Mutating a nanobody against an OB domain-containing protein

The target, an OB domain-containing protein from the Parcubacteria group: MKHIGETASVRGVLVDAYTSASGTVFLDFCKNYKTCPFSGVIFADDAEQFGDLSRYAGTSITLTGKIVSYEGRAEIVLSSPSQLSQ

The starting nanobody: QVQLQESGGGLVQAGGSLRLSCAASGSTFSIKEMGWYRQAPGKLRELVAAISSRGIINYADSVKGRFTISRDNAKNTVYLQMNSLKAEDTAVYYCNALLYTEDTLKDYWGQGTQVTVSS

Computed backbone of the complex, before any changes:
């Protein structure tokens, strides 16, 4: 069960770590992110802390963090590498 | 809740310069990034430049070296200095702010300002 504002842990196989043109990073767990129940989001200010996230593509990872609403979808905000584990 | 007010658009000769301004008002302390997008007729809206709250800057490849984004945090205003303008820069330019408040991420958009580059 997930609710906006609550902390959750979500585990899945990372499909893609997509960096938007503005520098925000999205961690996608579905081929079509629009139909996915969740994704991770890393603001541009925090992205450098995570290094090369493409190394996780195709691997199972766990995201732990607060669930937030973005355009009607649930996202987990990551601000520290400690929130991402294999 | 923010409001974005763009200014500085207009008609300019190719090779010329314009400076766009976007002033944010309201709950501005929650802004995580601001930037400029543009949309030409028949095309999708595209990023031009973005600046994060800590000053991380990203440009579209098509404008690198010609456009410069900057900000004045005291005024909650971002600027886009556009030099060496080309006909393909003709578009409506939109200011954007991404806010994070009360566990909600939300994009706010200005009304847009027309930039027209004549040959």
């Amino acid at each position: 069960m997930k609710h906006i504002g609550e902390t959750a842990s979500v585990r899945g196989v990372l499909v893609d770590a997509y960096t938007s043109a503005s520098g925000t990073v999205f961690l996608d767990f579905c081929k079509n992110y629009k139909t996915c129940p969740f994704s991770g989001v890393i603001f541009a200010d925090d992205a450098e802390q995570f290094g090369d996230l493409s190394r996780y593509a195709g691997t199972s990872i766990t995201l732990t963090g607060k669930i937030v609403s973005y355009e009607g979808r649930a996202e987990i905000v990551l601000s520290s590498p400690s929130q991402l584990s294999q | 809740q923010v409001q974005l007010q763009e200014s500085g658009g207009g008609l300019v000769q190719a090779g010329g310069s314009l400076r766009l301004s976007c002033a944010a008002s309201g709950s501005t302390f929650s802004i995580k990034e601001m930037g400029w997008y543009r949309q030409a007729p028949g095309k999708l809206r595209e990023l031009v430049a973005a600046i994060s709250s800590r000053g991380i800057i990203n440009y579209a490849d098509s404008v690198k070296g010609r456009f410069t984004i900057s900000r004045d945090n005291a005024k909650n205003t971002v600027y886009l200095q556009m030099n060496s303008l080309k006909a393909e820069d003709t578009a409506v330019y939109y200011c954007n702010a991404l806010l994070y408040t009360e566990d909600t991420l939300k994009d706010y958009w200005g009304q847009g300002t027309q930039v027209t580059v004549s040959s």

The site spans target strand residues such as Val41, Lys66 and Val68 to Tyr70, loop residues such as Ile4, Ser22 and Phe43, and helical Ala44 and Asp45. Every structure and every verdict on binding here came from prediction, not measurement. Numbering is sequential along each chain, with no antibody scheme. Mutations always refer to the nanobody, and each round was compared with the template, the best design up to then.

Round 1 tested Glu33Leu in CDR1. The starting design had no reliable pose, so the glutamate had no known partners. The mutation was computed to be unfavorable. The pose stayed uncertain, and trading the charge for a hydrophobic side chain was evidently not enough.

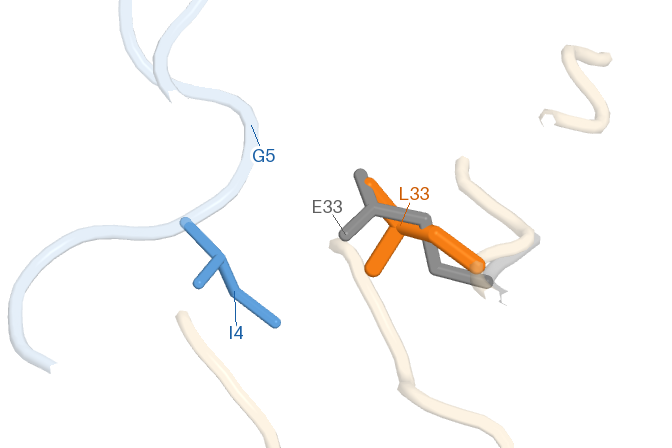
Glu33Leu near target Ile4 and Gly5, with the old binder overlaid on the new pose, the old side chain gray, the new one orange and the target blue. These views use one predicted model apiece and draw its polar contacts as dashes; the text follows the consensus of the predictions, so the two can differ.

Round 2 made Asp103Ser in CDR3, where the aspartate's contacts were likewise unknown. This was computed to be unfavorable, and no dependable pose emerged to explain why.

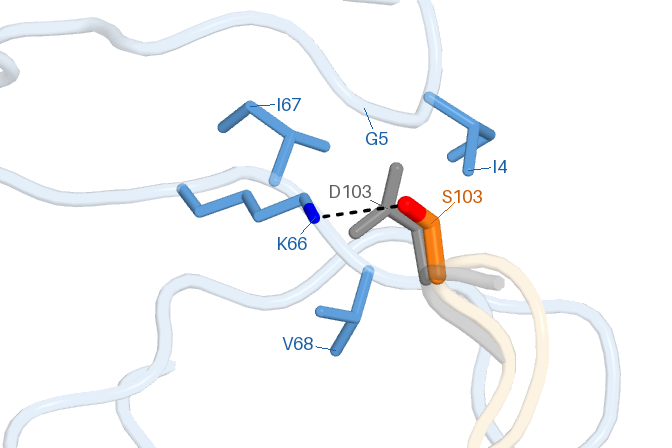
Asp103Ser near target Ile4, Lys66 and Val68.

Round 3 combined Lys32Tyr/Ala50Ser/Arg54Gln/Leu105Val across all three CDRs, still without known contacts. The computed effect was unfavorable. The variant also lacked a trustworthy pose, and no single mutation could be blamed.

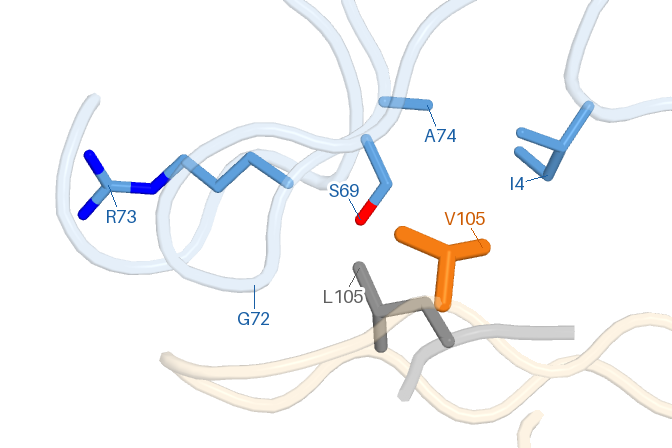
Leu105Val near target Ile4 and Ser69, with the old binder overlaid on the new pose.

Round 4 tried Glu33Thr, again replacing the glutamate of unknown contacts. It was computed to be favorable and became the template. A credible pose appeared, in which Thr33 only grazed target Ser22. Since leucine had not helped, a small, uncharged polar residue may simply have let the neighboring loops settle onto the target.

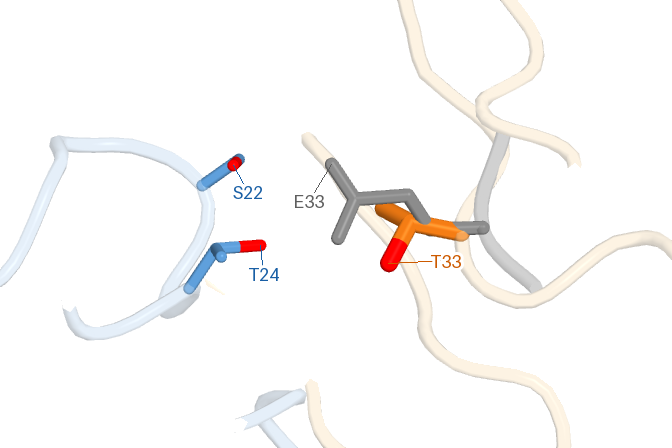
Glu33Thr beside target Ser22 and Thr24.

Round 5 introduced Asn58Tyr in CDR2. The asparagine had packed against target Ser22 and hydrogen-bonded to its backbone. The swap was computed to be unfavorable. Tyr58 lay against Ser22 and Gly23 without that bond, while nanobody Glu102 and Asp103 lost contacts with target Lys66 and Ile4. A compact amide probably suited this loop better than a bulky ring.

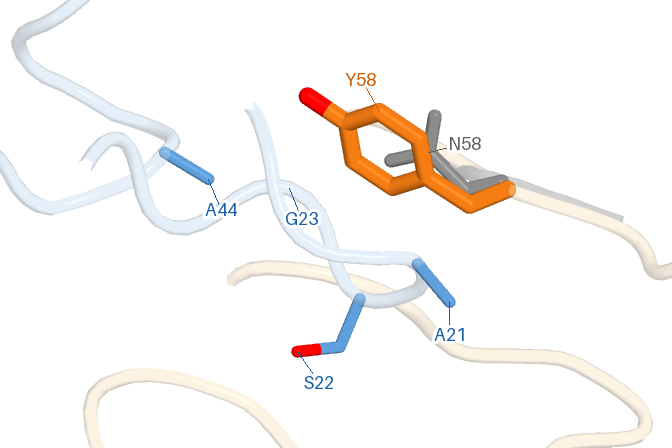
Asn58Tyr beside target Ala21, Ser22 and Gly23.

Round 6 tested Arg54Thr, at a CDR2 residue that rested on target Asp45 and bonded to it through the nanobody backbone. The result was computed to be strongly unfavorable. No reliable pose remained. Threonine could in principle make the same backbone bond, so arginine's length or positive charge probably mattered beside the acidic residue.

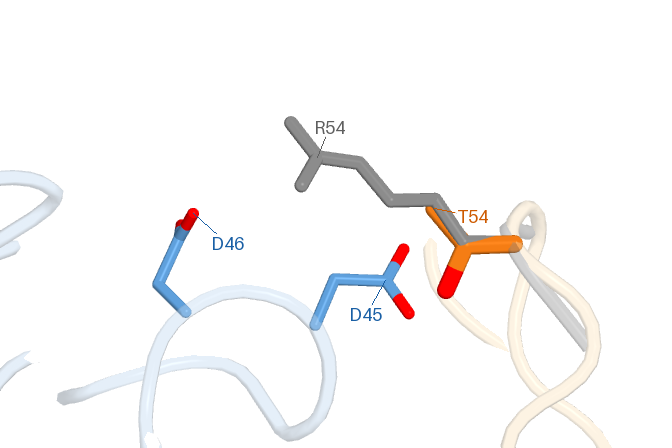
Arg54Thr near target Asp45 and Asp46, with the variant overlaid on the earlier pose.

Round 7 made Ala50Tyr/Ile56Val/Tyr100Asn/Leu105Asn. Ala50 had touched target Ser22, and Ile56 had brushed Ala44 and Asp45. Tyr100 had covered target Phe43, Val68 and Val77, while Leu105 had contacted Val41, Phe43 and Tyr70 and paired backbones with Ser69. The set was computed to be strongly unfavorable, and the pose became uncertain. Putting two polar amides on a hydrophobic patch was a plausible cause, as was crowding at position 50, but these were not separated.

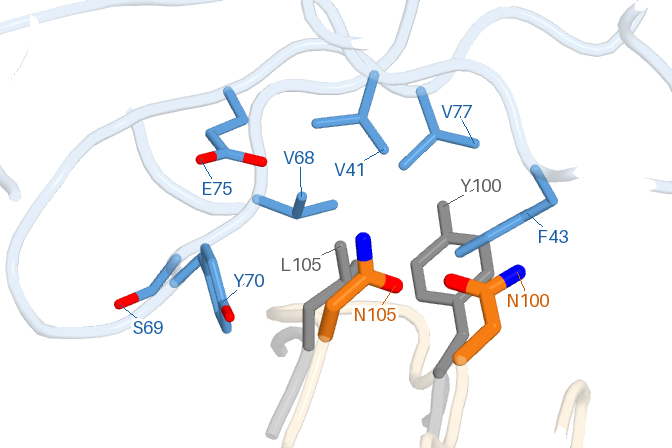
Leu105Asn and Tyr100Asn near target Val41, Phe43, Val68 and Tyr70, with the variant overlaid on the earlier pose.

Round 8 tried Leu105Ile alone, at the residue lying on target Val41, Phe43 and Tyr70. Computed to be strongly favorable, it became the template. Ile105 kept those contacts and the backbone bond with Ser69, and added Val68. Nanobody Leu98 also gained contact with target Tyr70. Isoleucine branches closer to the backbone and favors extended conformations, so it likely fitted the patch better while supporting the strand pairing.

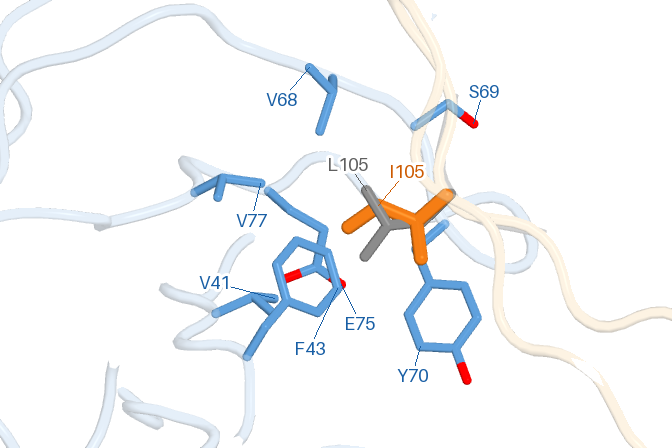
Leu105Ile among target Val41, Phe43, Val68, Ser69 and Tyr70.

Round 9 combined Lys32Tyr/Asn58Phe/Tyr100His/Asp107Ile. Lys32 had leaned on target Phe43, Asn58 had held Ser22, and Tyr100 had covered Phe43, Val68 and Val77. Asp107 had hydrogen-bonded to target Tyr70, close to the like charge of Glu71. The combination was computed to be unfavorable. The nanobody took a different pose: Tyr32 had no stable partner, Phe58 moved to a surface including target Val10 and Phe29, His100 met Tyr70 and Glu71, and Ile107 met Val68 and Ser69. Changing several anchors together probably undermined the earlier arrangement.

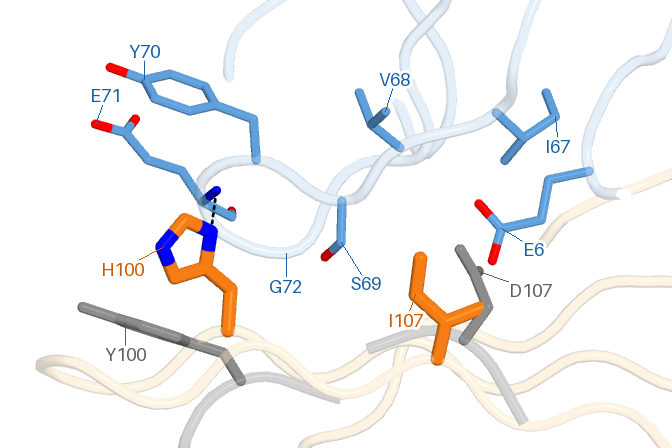
Tyr100His and Asp107Ile near target Val68 to Glu71, with the old binder overlaid on the new pose.

Round 10 introduced Arg54Lys/Ile56Val/Tyr100Leu/Asp103Asn. Arg54 had engaged target Asp45, Ile56 had skimmed Ala44 and Asp45, and Tyr100 had lain on Phe43, Val68 and Val77. Asp103 had touched target Ile4, formed a salt bridge with Lys66 and paired backbones with Ser69. Together the mutations were computed to be favorable, and all were carried forward. Lys54 kept the Asp45 contacts, Val56 packed against Ala44, and Leu100 retained Phe43 and Val68. Asn103 replaced the salt bridge with a hydrogen bond and kept the rest. These conservative changes may have refined the fit, though none could be credited alone.

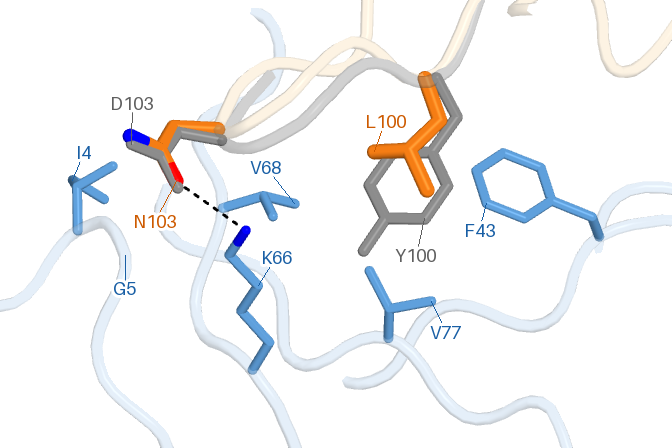
Asp103Asn and Tyr100Leu near target Ile4, Phe43, Lys66 and Val68.

Round 11 tested Leu98Ser, where the leucine had packed against target Phe43 and Tyr70. The change was computed to be unfavorable. Ser98 made no lasting contact, although nanobody Leu100 now reached target Val77. Serine was presumably too short and polar to cover the two rings.

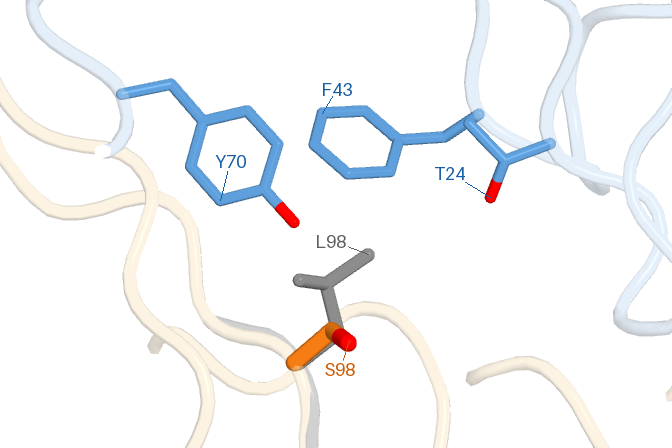
Leu98Ser near target Thr24, Phe43 and Tyr70.

Round 12 made Leu99Ser, at a residue with no consistent target contact. It was computed to be neutral, and the template stayed. Ser99 found no partner either, which likely explains why the same substitution mattered at position 98 but not next door.

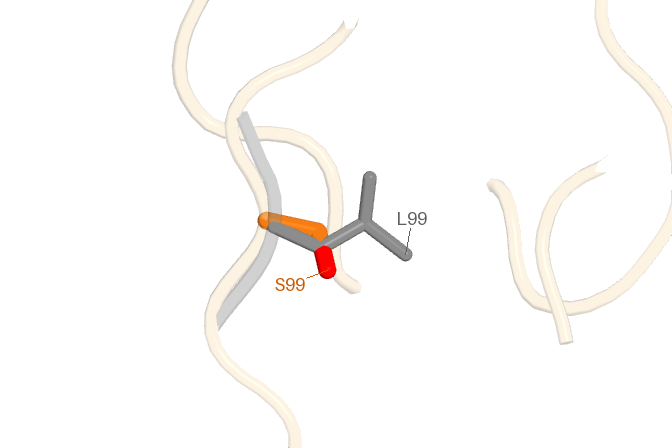
Leu99Ser, with no target residue close enough to be drawn.

Round 13 tried Ser53Ala, removing a hydroxyl from a residue hydrogen-bonded to target Asp45. The computed effect was negligible, so serine was kept. Ala53 bonded to Asp45 through its own backbone, suggesting that the hydroxyl was dispensable.

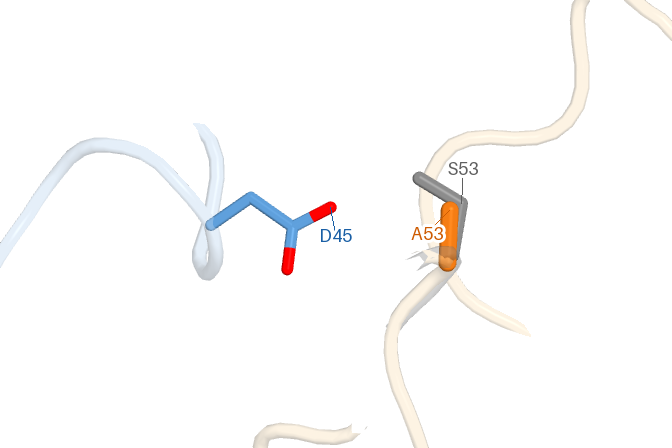
Ser53Ala beside target Asp45.

Round 14 introduced Glu102Asn. The glutamate's backbone had hydrogen-bonded to target Lys66. This was computed to be neutral and was not adopted. Asn102 had no regular contact, nanobody Asn103 gained target Gly5, and nanobody Leu98 lost target Tyr70. Position 102 appeared to contribute little, or the shifts balanced out.

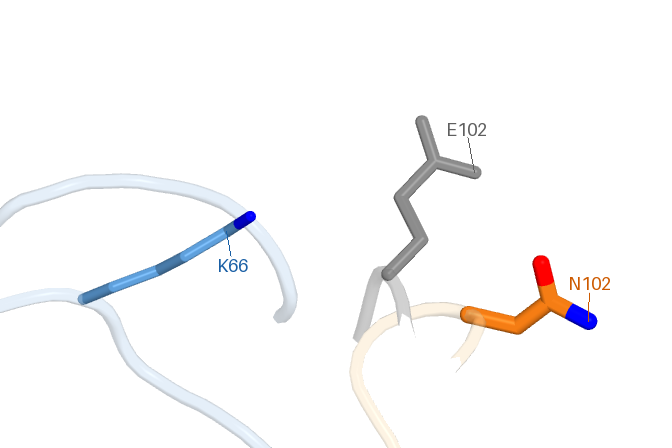
Glu102Asn near target Lys66.

Round 15 tested Ser52Met, at another serine hydrogen-bonded to target Asp45. The mutation was computed to be strongly unfavorable. Met52 pressed on Ala44 and Asp45 without that bond. Nanobody Ser53 gained a backbone bond to Asp45, but Val56 lost target Ala44 and Leu98 lost target Tyr70. The long, nonpolar side chain probably both deprived the carboxylate of a partner and disturbed nearby packing.

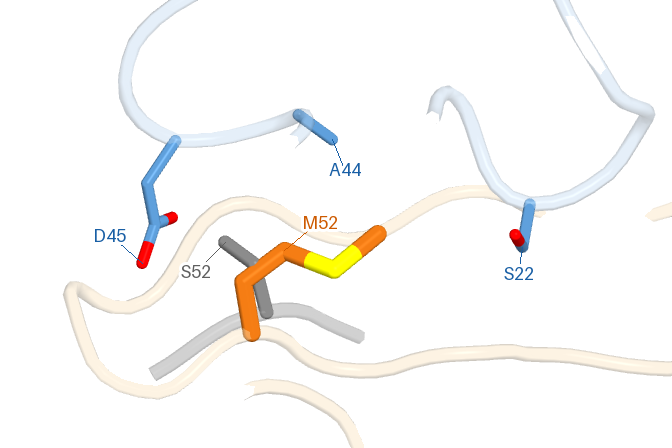
Ser52Met near target Ser22, Ala44 and Asp45.

Round 16 made the reversion Asn103Asp. The asparagine had touched target Ile4, hydrogen-bonded to Lys66 and paired backbones with Ser69. Computed to be neutral, it left the template unchanged. The salt bridge returned and the other contacts held. Charge therefore seemed optional here, and the gain in round 10 probably came from among the other three mutations.

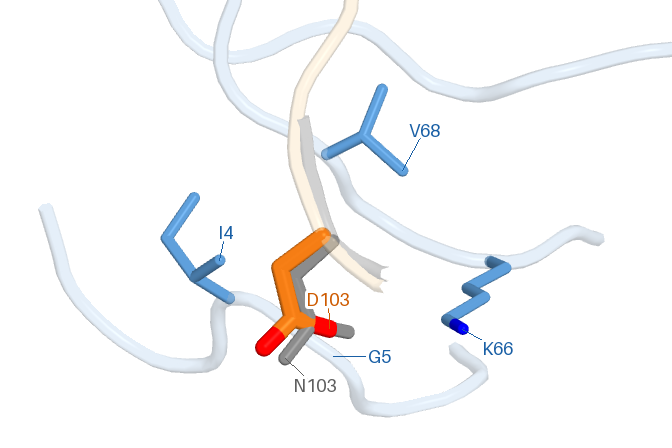
Asn103Asp near target Ile4, Gly5, Lys66 and Val68.

Round 17 combined Leu98Val/Leu100Ile/Glu102Ser/Ile105Tyr. Leu98, Leu100 and Ile105 had jointly covered target Val41, Phe43, Val68 and Tyr70, and Glu102 had made its backbone bond to Lys66. The set was computed to be strongly unfavorable. Val98 and Ile100 kept only Phe43, while Ser102 preserved the bond. Tyr105 retained the isoleucine's contacts, reached target Val77 and hydrogen-bonded to Glu75. Its extra reach may not have offset the thinner packing at 98 and 100, or its bulk may have contributed to it.

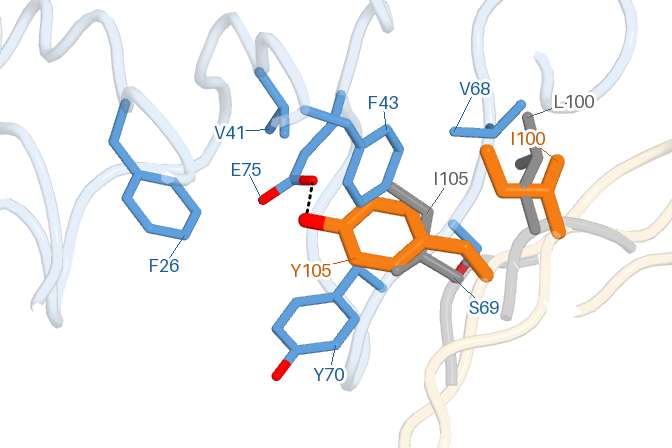
Ile105Tyr and Leu100Ile near target Val41, Phe43, Val68, Tyr70 and Glu75.

The best design overall was the template from round 10, carrying Glu33Thr/Arg54Lys/Ile56Val/Tyr100Leu/Asp103Asn/Leu105Ile. It was computed to be strongly favorable relative to the start, with a confidently predicted interface.

Its sequence: QVQLQESGGGLVQAGGSLRLSCAASGSTFSIKTMGWYRQAPGKLRELVAAISSKGVINYADSVKGRFTISRDNAKNTVYLQMNSLKAEDTAVYYCNALLLTENTIKDYWGQGTQVTVSS

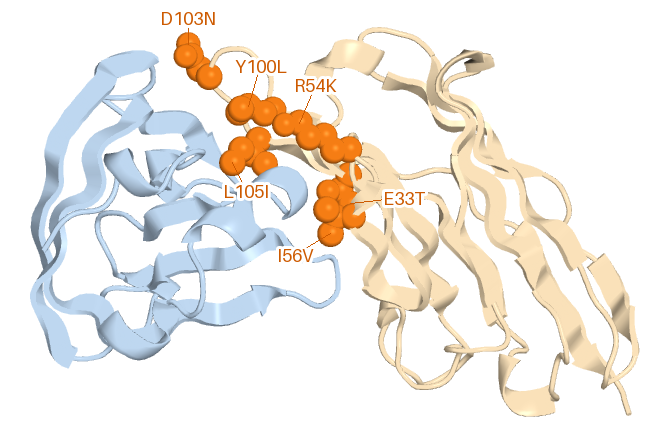
The whole final complex, with the target pale blue, the nanobody pale orange and side chains that differ from the start as orange spheres.

On this target, the predictions favored covering the hydrophobic patch of Val41, Phe43, Val68 and Tyr70 with aliphatic CDR3 side chains: leucines at 98 and 100 and, most clearly, isoleucine at 105. The backbones of nanobody residues 103 and 105 paired with target Ser69, and either asparagine or aspartate at 103 served target Lys66. Around target Asp45, they favored a small hydrogen-bonding residue at nanobody position 52 and a long, positive one at 54. Near target Ser22, they favored threonine at 33 and asparagine at 58. Positions 53, 99 and 102 tolerated the single changes tried. The predictions argued against bulk at 52 or 58, short polar residues at 54 or 98, and accepting new contacts at the expense of existing hydrogen bonds and close packing.